Student: Which surface does the binder cover? The target is a pentapeptide repeat-containing protein from Cyanophyceae, possibly just one domain, and the starting design is a 63-residue minibinder.

Target: MNAEELYRHYATGERNFSGIDLSNVNLNIAGINQYDPTKNNLSGINLSGANLTRTKMICVNLSGANLRDAYLGRATLTGANLTNADLRNADFDCTDLEGVKLINANLRNAHLGAVILYGADLTNADLFGASLTTADARYLTLCNTIMPDGTVRTEFIDTE

Starting binder: MKRMAIFYQLPDGRTVVAVVTLTSDDRVTVTYDDGGEERTLDMAVDANPQAEAAVRRMRRLAA

Predicted complex (target, then binder):
């Protein structure tokens, strides 16, 4: 499936795209510097188990999305909105999450190895059991964030 | 760049947000909050893959 087909089906009210292959697809159909929420809006979409490997999703609205068990390796999610997303068991290996909103996101048991979280917002996010060692944490917002070991942190990481 | 914040896995298996500071060409400190207490680990860059990865990234950003 290509980006135009996905957005067309989404516009008709379809939300179930579980297991779909969107690898190497550019979902930024309005261009990286010109965002149209009606063209880059996928809020509430079910992409559970989807292949999003190397998918470009810069500033895409994925709020409330179901991304359980999704494959997001080497994807670009810079500035994307993942507020309230379900990301349990998602695989983010080497994914660009710079400036991403993960507010209230469920990241339990997610694999976040080598990700870029520069400037990301993890307010109220749940990372219990997640793996994210060596992830770039510069300018990261932690507020009531459940850490991988279950402890709760509130801290803005103001270091270059 | 002489320091970088990363998610760092401690020897006991916990993962913390730590600041890795390059203190010489081949040594770093890893500083993190542990239950309200600041803790610091001092090590050679090449003794820990996480430290080595952080230093490599710091050097790329400085280039």
């Amino acid at each position: 499936m290509n980006a135009e087909e996905l957005y067309r089906h989404y516009a008709t009210g379809e939300r179930n795209f579980s297991g779909i292959d969107l690898s190497n697809v550019n979902l930024n159909i309005a261009g990286i510097n010109q965002y149209d929420p009606t063209k880059n809006n996928l809020s509430g979409i079910n992409l559970s188990g989807a292949n999003l490997t190397r998918t470009k999703m810069i500033c895409v609205n994925l709020s409330g999305a179901n991304l359980r068990d999704a494959y997001l390796g080497r994807a670009t999610l810079t500035g994307a909105n993942l507020t309230n997303a379900d990301l349990r068991n998602a695989d983010f290996d080497c994914t660009d999450l710079e400036g991403v909103k993960l507010i209230n996101a469920n990241l339990r048991n997610a694999h976040l190895g080598a990700v870029i979280l520069y400037g990301a917002d993890l307010t109220n996010a749940d990372l219990f059991g997640a793996s994210l060692t060596t992830a770039d944490a510069r300018y990261l917002t932690l507020c009531n964030t459940i850490m991988p070991d279950g402890t709760v942190r509130t801290e803005f990481i103001d270091t270059e | 760049m002489k320091r970088m914040a990363i998610f760092y896995q401690l020897p006991d298996g916990r993962t913390v947000v730590a600041v890795v500071t390059l203190t010489s060409d081949d040594r770093v400190t890893v500083t993190y909050d542990d239950g309200g207490e600041e803790r610091t680990l001092d090590m050679a860059v090449d003794a820990n893959p996480q430290a080595e990865a952080a230093v490599r990234r710091m050097r790329r950003l400085a280039a």

Tutor: It covers strands and loops near the target's C-terminus, mainly using its first two strands and a helix. Every structure and outcome here is computed, with no experiment behind it.

Student: Binder R14, on strand 2, only grazes target D149. Would the R14L mutant outcompete the starting design?

Tutor: No, it is predicted to lose, with no reliable pose. So faint a contact hardly explains that, though this position may prefer a polar side chain.

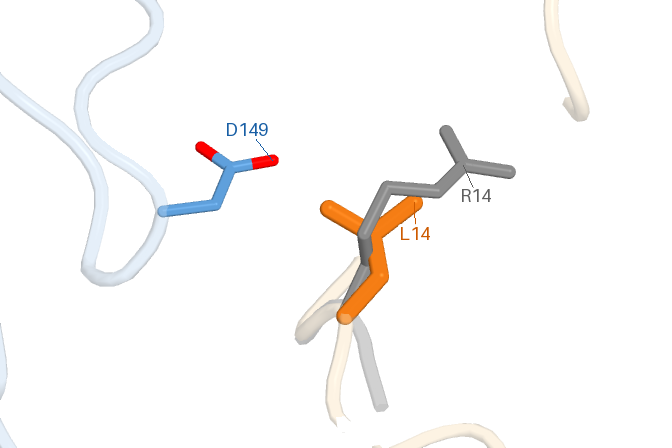
R14L near D149, with the old side chain gray, the new one orange and target residues blue. Only one of the repeated predictions is pictured each time, with dashes for its possible hydrogen bonds; the discussion ignores those that don't recur across predictions.

Student: On strand 1, binder A5 pairs backbones with target A137 and packs against A137, R138 and T159. Is A5E beneficial, detrimental or neutral?

Tutor: Detrimental, by prediction. The mutant finds no convincing placement, perhaps because a long, charged side chain crowds the strand pairing.

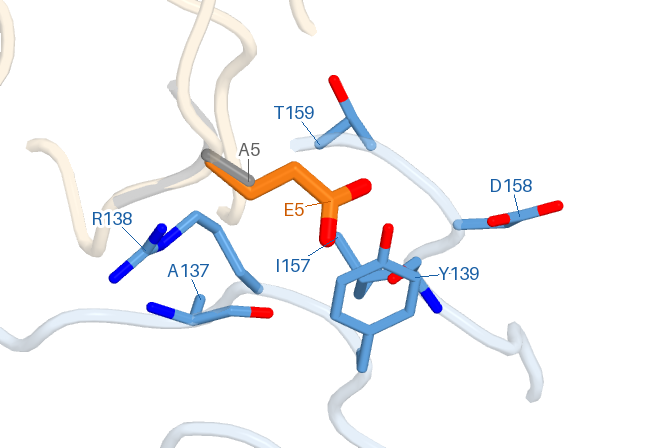
A5E, overlaid on the earlier pose, near target A137, R138 and T159.

Student: Binder Q9 rests on target T133. Does Q9W strengthen or weaken the complex?

Tutor: It weakens the modelled complex, leaving the pose uncertain. Tryptophan's rigid rings may be too bulky here.

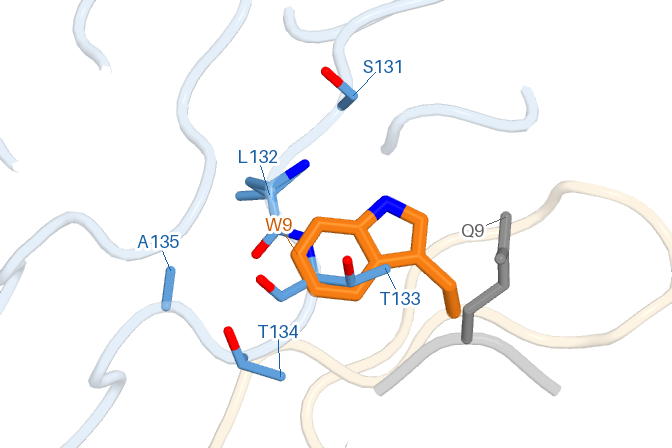
Q9W, overlaid on the earlier pose, near target L132, T133 and T134.

Student: Binder F7 packs among target L132, A135, A137, L140 and M147, and pairs backbones with T134 and A135. Does F7Y improve, impair or maintain binding?

Tutor: It is expected to impair binding. No dependable pose emerges, and I suspect the added hydroxyl suits this hydrophobic pocket poorly.

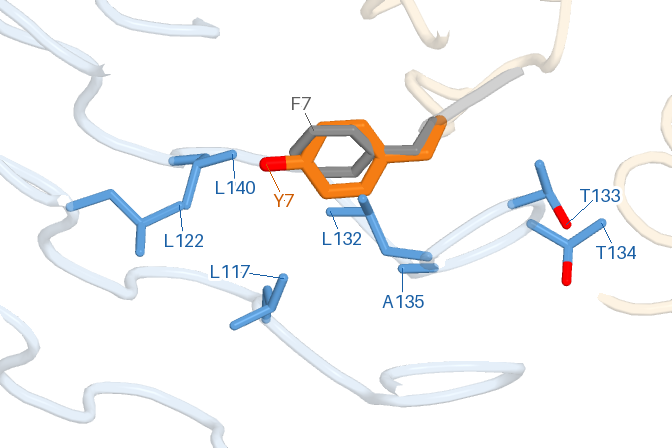
F7Y, overlaid on the earlier pose, near target L132, A135 and L140.

Student: In the helix, binder R57 hydrogen-bonds to the backbone of target T134 and leans on D136. Would R57N outcompete the running best?

Tutor: No, the prediction has it losing, without a settled pose. Asparagine can donate hydrogen bonds, but probably lacks the reach and positive charge wanted beside D136.

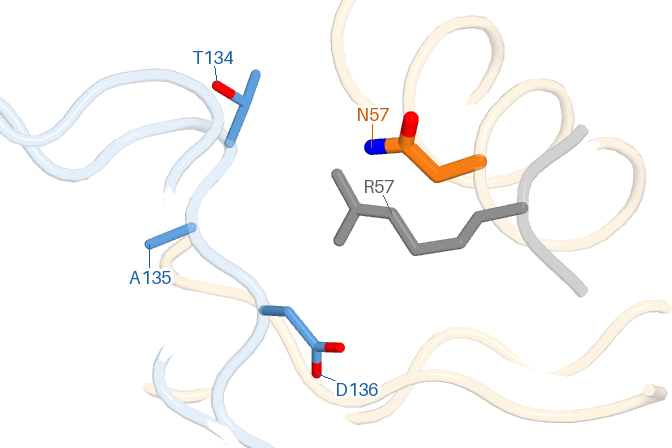
R57N near target T134, A135 and D136.

Student: And which label fits R57T, replacing that same arginine against target T134 and D136?

Tutor: The predicted label is detrimental, again with no trustworthy placement. Threonine is also short and uncharged, so the same explanation may apply.

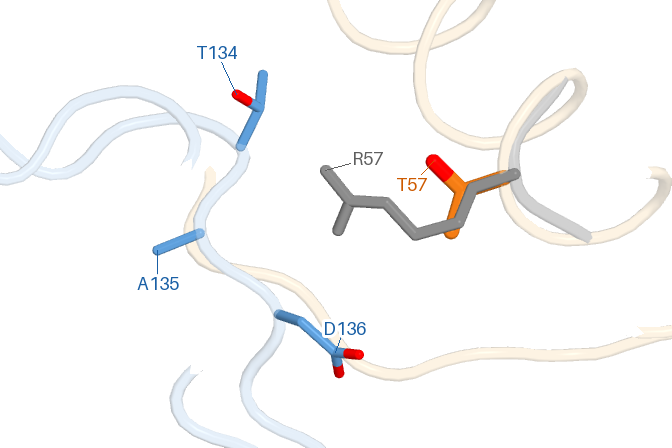
R57T, overlaid on the earlier pose, near target T134, A135 and D136.

Student: Binder M1, in a loop, touches target E160. Does M1Y strengthen or weaken the complex?

Tutor: Neither, as computed. Tyrosine makes no lasting target contact, suggesting that the methionine's contact contributes little.

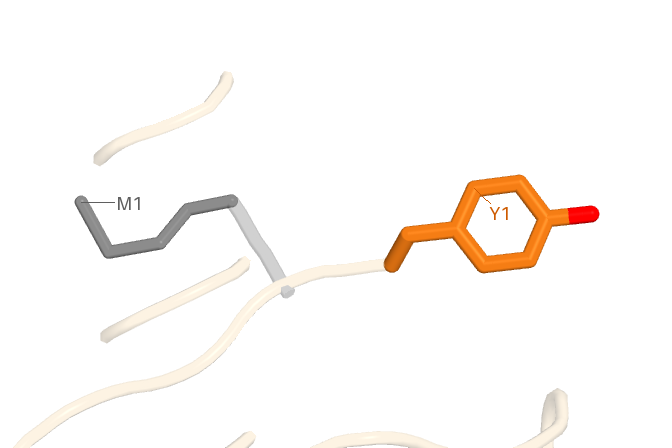
M1Y, with the old binder overlaid on the new pose and no target residue near enough to draw.

Student: Binder D33, on strand 3, just brushes target R153. What is your estimate for D33E?

Tutor: Predicted binding is maintained. Despite its extra length, glutamate forms no steady contact, so there is no salt bridge to gain from.

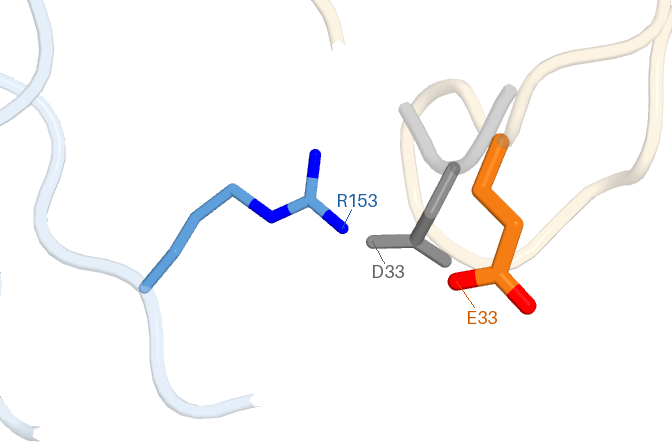
D33E near target R153.

Student: R14E reverses the binder charge that grazes target D149. Would it beat the running best?

Tutor: Plausibly not; the predictions look evenly matched. E14 has no persistent target contact. Elsewhere, binder M4 gains target D136 and F7 packs on T134, while A5 loses some packing and F7 its backbone pairing with A135. Positive charge seems unnecessary at position 14.

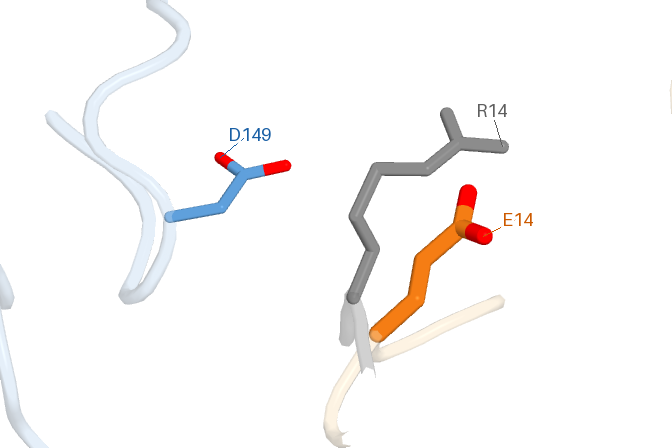
R14E near target D149.

Student: Next door, binder T15 packs against target P148. Choose a label for T15Y.

Tutor: Beneficial, according to the prediction, and it becomes the running best. Tyrosine keeps P148, spreads over target S131, L132 and T133, and hydrogen-bonds to T133 and the L132 backbone, although binder A5 loses its packing on A137. A long ring with a polar tip apparently reaches partners that threonine cannot.

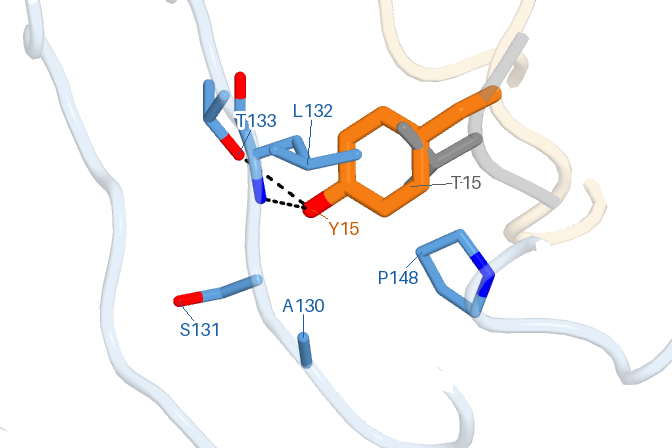
T15Y near target S131, L132, T133 and P148.

Student: Binder M4, on strand 1, lies against target R138. Does M4L strengthen or weaken the complex?

Tutor: It strengthens the predicted complex and is carried forward with Y15. Leucine still packs on R138, and binder R57 picks up packing on target D136. The contacts change little, but a less flexible side chain may sit more steadily against the arginine's hydrocarbon stem.

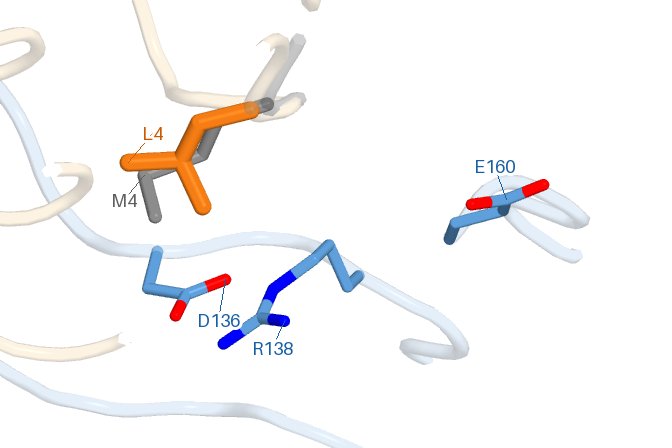
M4L near target D136, R138 and E160.

Student: Binder R57 now hydrogen-bonds to the backbone of target A114 and packs on D136. Estimate the effect of R57H.

Tutor: It likely impairs binding in the model. Histidine touches A114 but loses the hydrogen bond and D136, plausibly because it is shorter and mostly uncharged.

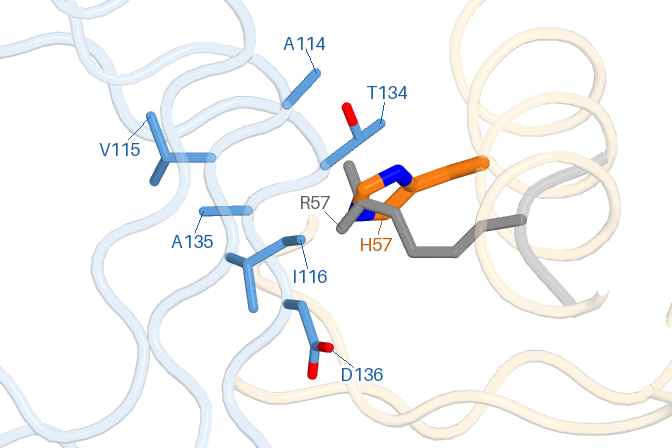
R57H near target A114, I116 and D136.

Student: In this background, binder F7 sits among target L132, A137, L140 and M147, still pairing backbones with T134 and A135. Would F7Y outcompete the running best here?

Tutor: No, it is predicted to lose by a wide margin, with no credible pose. The pocket again seems unable to accommodate a larger, more polar ring.

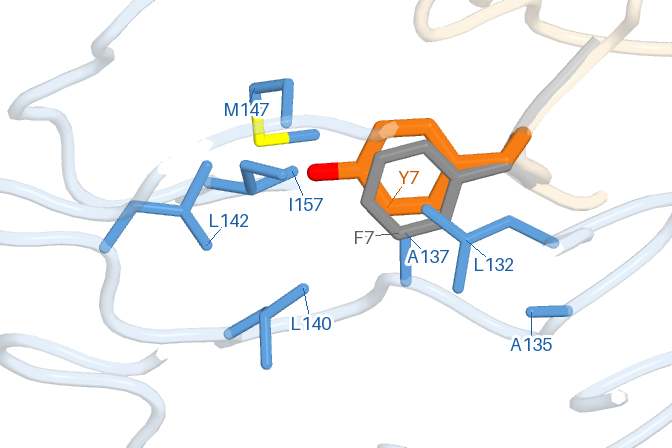
F7Y near target L132, A137, L140 and M147.

Student: Binder Y15 covers target S131, L132, T133 and P148, hydrogen-bonding to L132 and T133. How would you label Y15F?

Tutor: Detrimental, as modelled. Phenylalanine keeps its packing on T133 and P148 but loses both hydrogen bonds, and binder R57 lets go of target A114 and D136. New contacts, including a backbone hydrogen bond to target D149, do not compensate. Only the hydroxyl is removed, so it probably helps fix the binder's position.

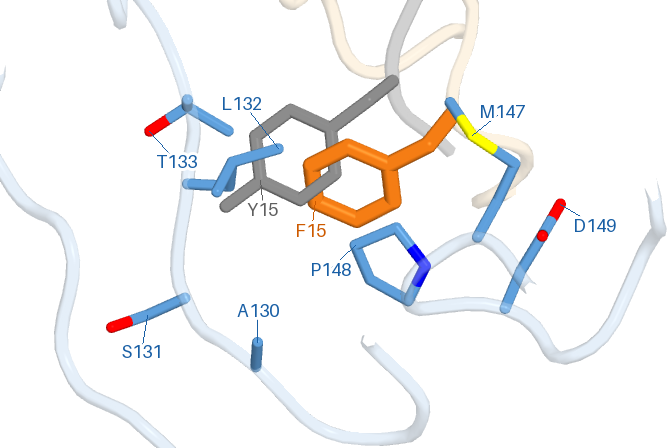
Y15F near target L132, T133, P148 and D149.

Student: Binder R14 still skims target D149. Does R14K strengthen or weaken the complex?

Tutor: Neither is predicted. Lysine makes the same marginal contact. With glutamate tolerated and leucine not, polarity may matter more here than the sign of the charge.

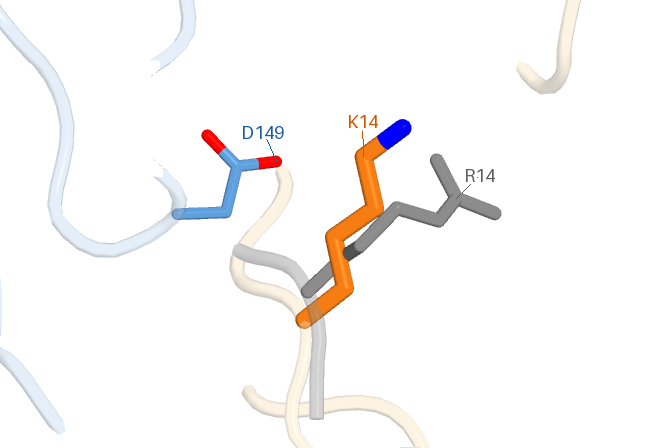
R14K near target D149.

Student: What do you estimate for Y15D, replacing the binder ring that spans target S131 to T133 and P148?

Tutor: Expected binding is severely impaired, and no clear pose remains. Aspartate presumably cannot reach the hydrogen-bond partners, and it puts a charge where the ring packed.

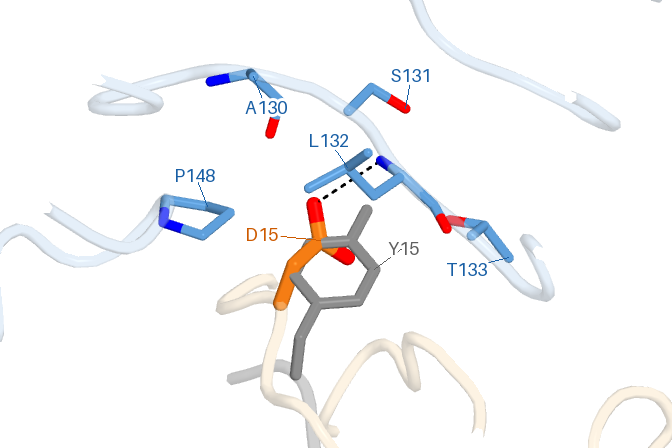
Y15D near target S131, L132, T133 and P148.

Student: Would R57F, replacing the binder arginine on target A114 and D136, outcompete the running best?

Tutor: No, it loses heavily in the prediction, which cannot place it with confidence. Phenylalanine offers neither a side-chain hydrogen bond nor a charge, so size alone seems insufficient.

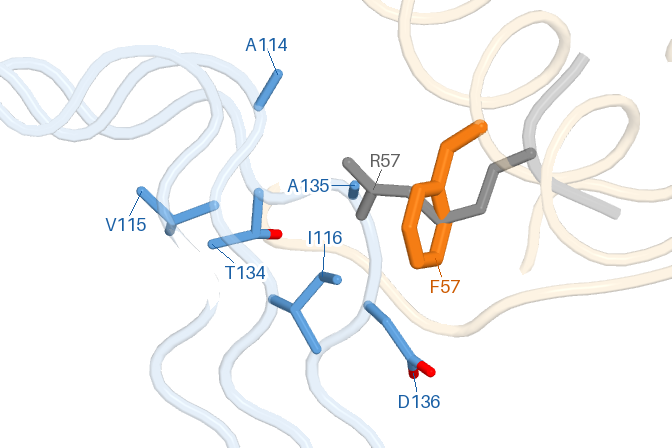
R57F near target A114, I116 and D136.

Student: Choose a label for F7L, replacing the binder ring among target L132, A137, L140 and M147.

Tutor: Strongly beneficial, by prediction, and it becomes the running best. Leucine gives up those packing contacts, touches target I157 and has a backbone hydrogen bond to T134. Binder Y15 gains target M147 and a backbone hydrogen bond to R153, and binder L4 gains D136, while binder I6 loses T134 and A135 and Y15 loses S131. A smaller hydrophobic side chain may let the whole binder settle differently, though the contacts alone do not explain so large a gain.

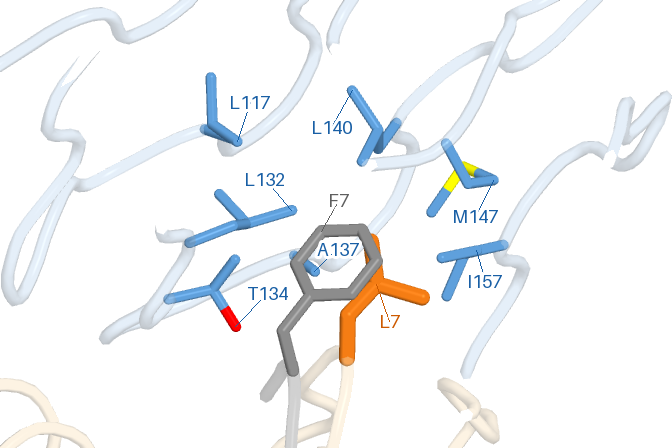
F7L near target L132, T134, M147 and I157.

Student: Binder R3, on strand 1, is in faint contact with target E160. Does R3K strengthen or weaken the complex?

Tutor: Neither, as computed, so it is not kept. Lysine packs on E160 and forms a salt bridge, but an ion pair at the target's terminus, probably exposed to water, may be worth little.

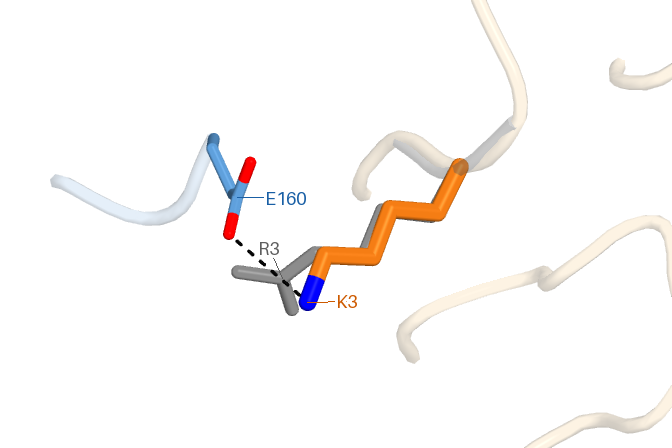
R3K near target E160.

Student: Which design comes out best overall?

Tutor: The one carrying T15Y, M4L and F7L, with a confidently modelled interface and far better predicted binding than the start.

Final binder: MKRLAILYQLPDGRYVVAVVTLTSDDRVTVTYDDGGEERTLDMAVDANPQAEAAVRRMRRLAA

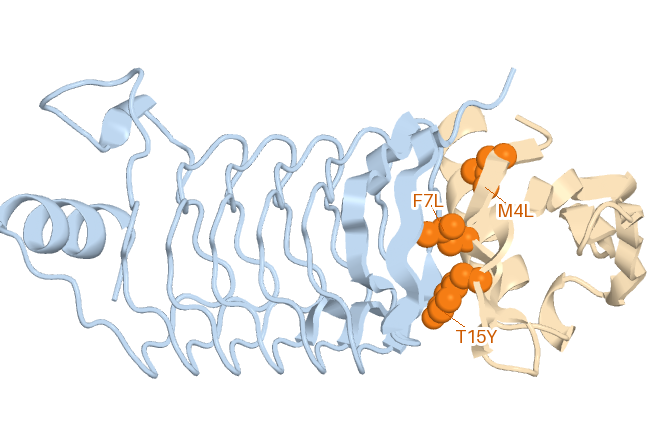
The final complex, with the target pale blue, the binder pale orange and side chains that differ from the start as orange spheres.

Student: What does this target want from a binder?

Tutor: The predictions favor a first strand that hydrogen-bonds to target A137 and T134, with leucine at binder position 4 against D136 and R138, small alanine at 5, and a compact hydrophobic leucine at 7 against I157. At 15 they favor tyrosine, packing on target L132, M147 and P148 and hydrogen-bonding to the L132 backbone. At 57 they favor long, positive arginine, which in the final model forms salt bridges with target E98 and D136 despite the like charge of R138 nearby.

The substitutions tried at binder positions 1, 3 and 33 make little predicted difference, and 14 accepts either charge. The predictions argue against glutamate at 5, tyrosine at 7, tryptophan at 9, leucine at 14, losing the ring or hydroxyl at 15, and short or aromatic replacements at 57.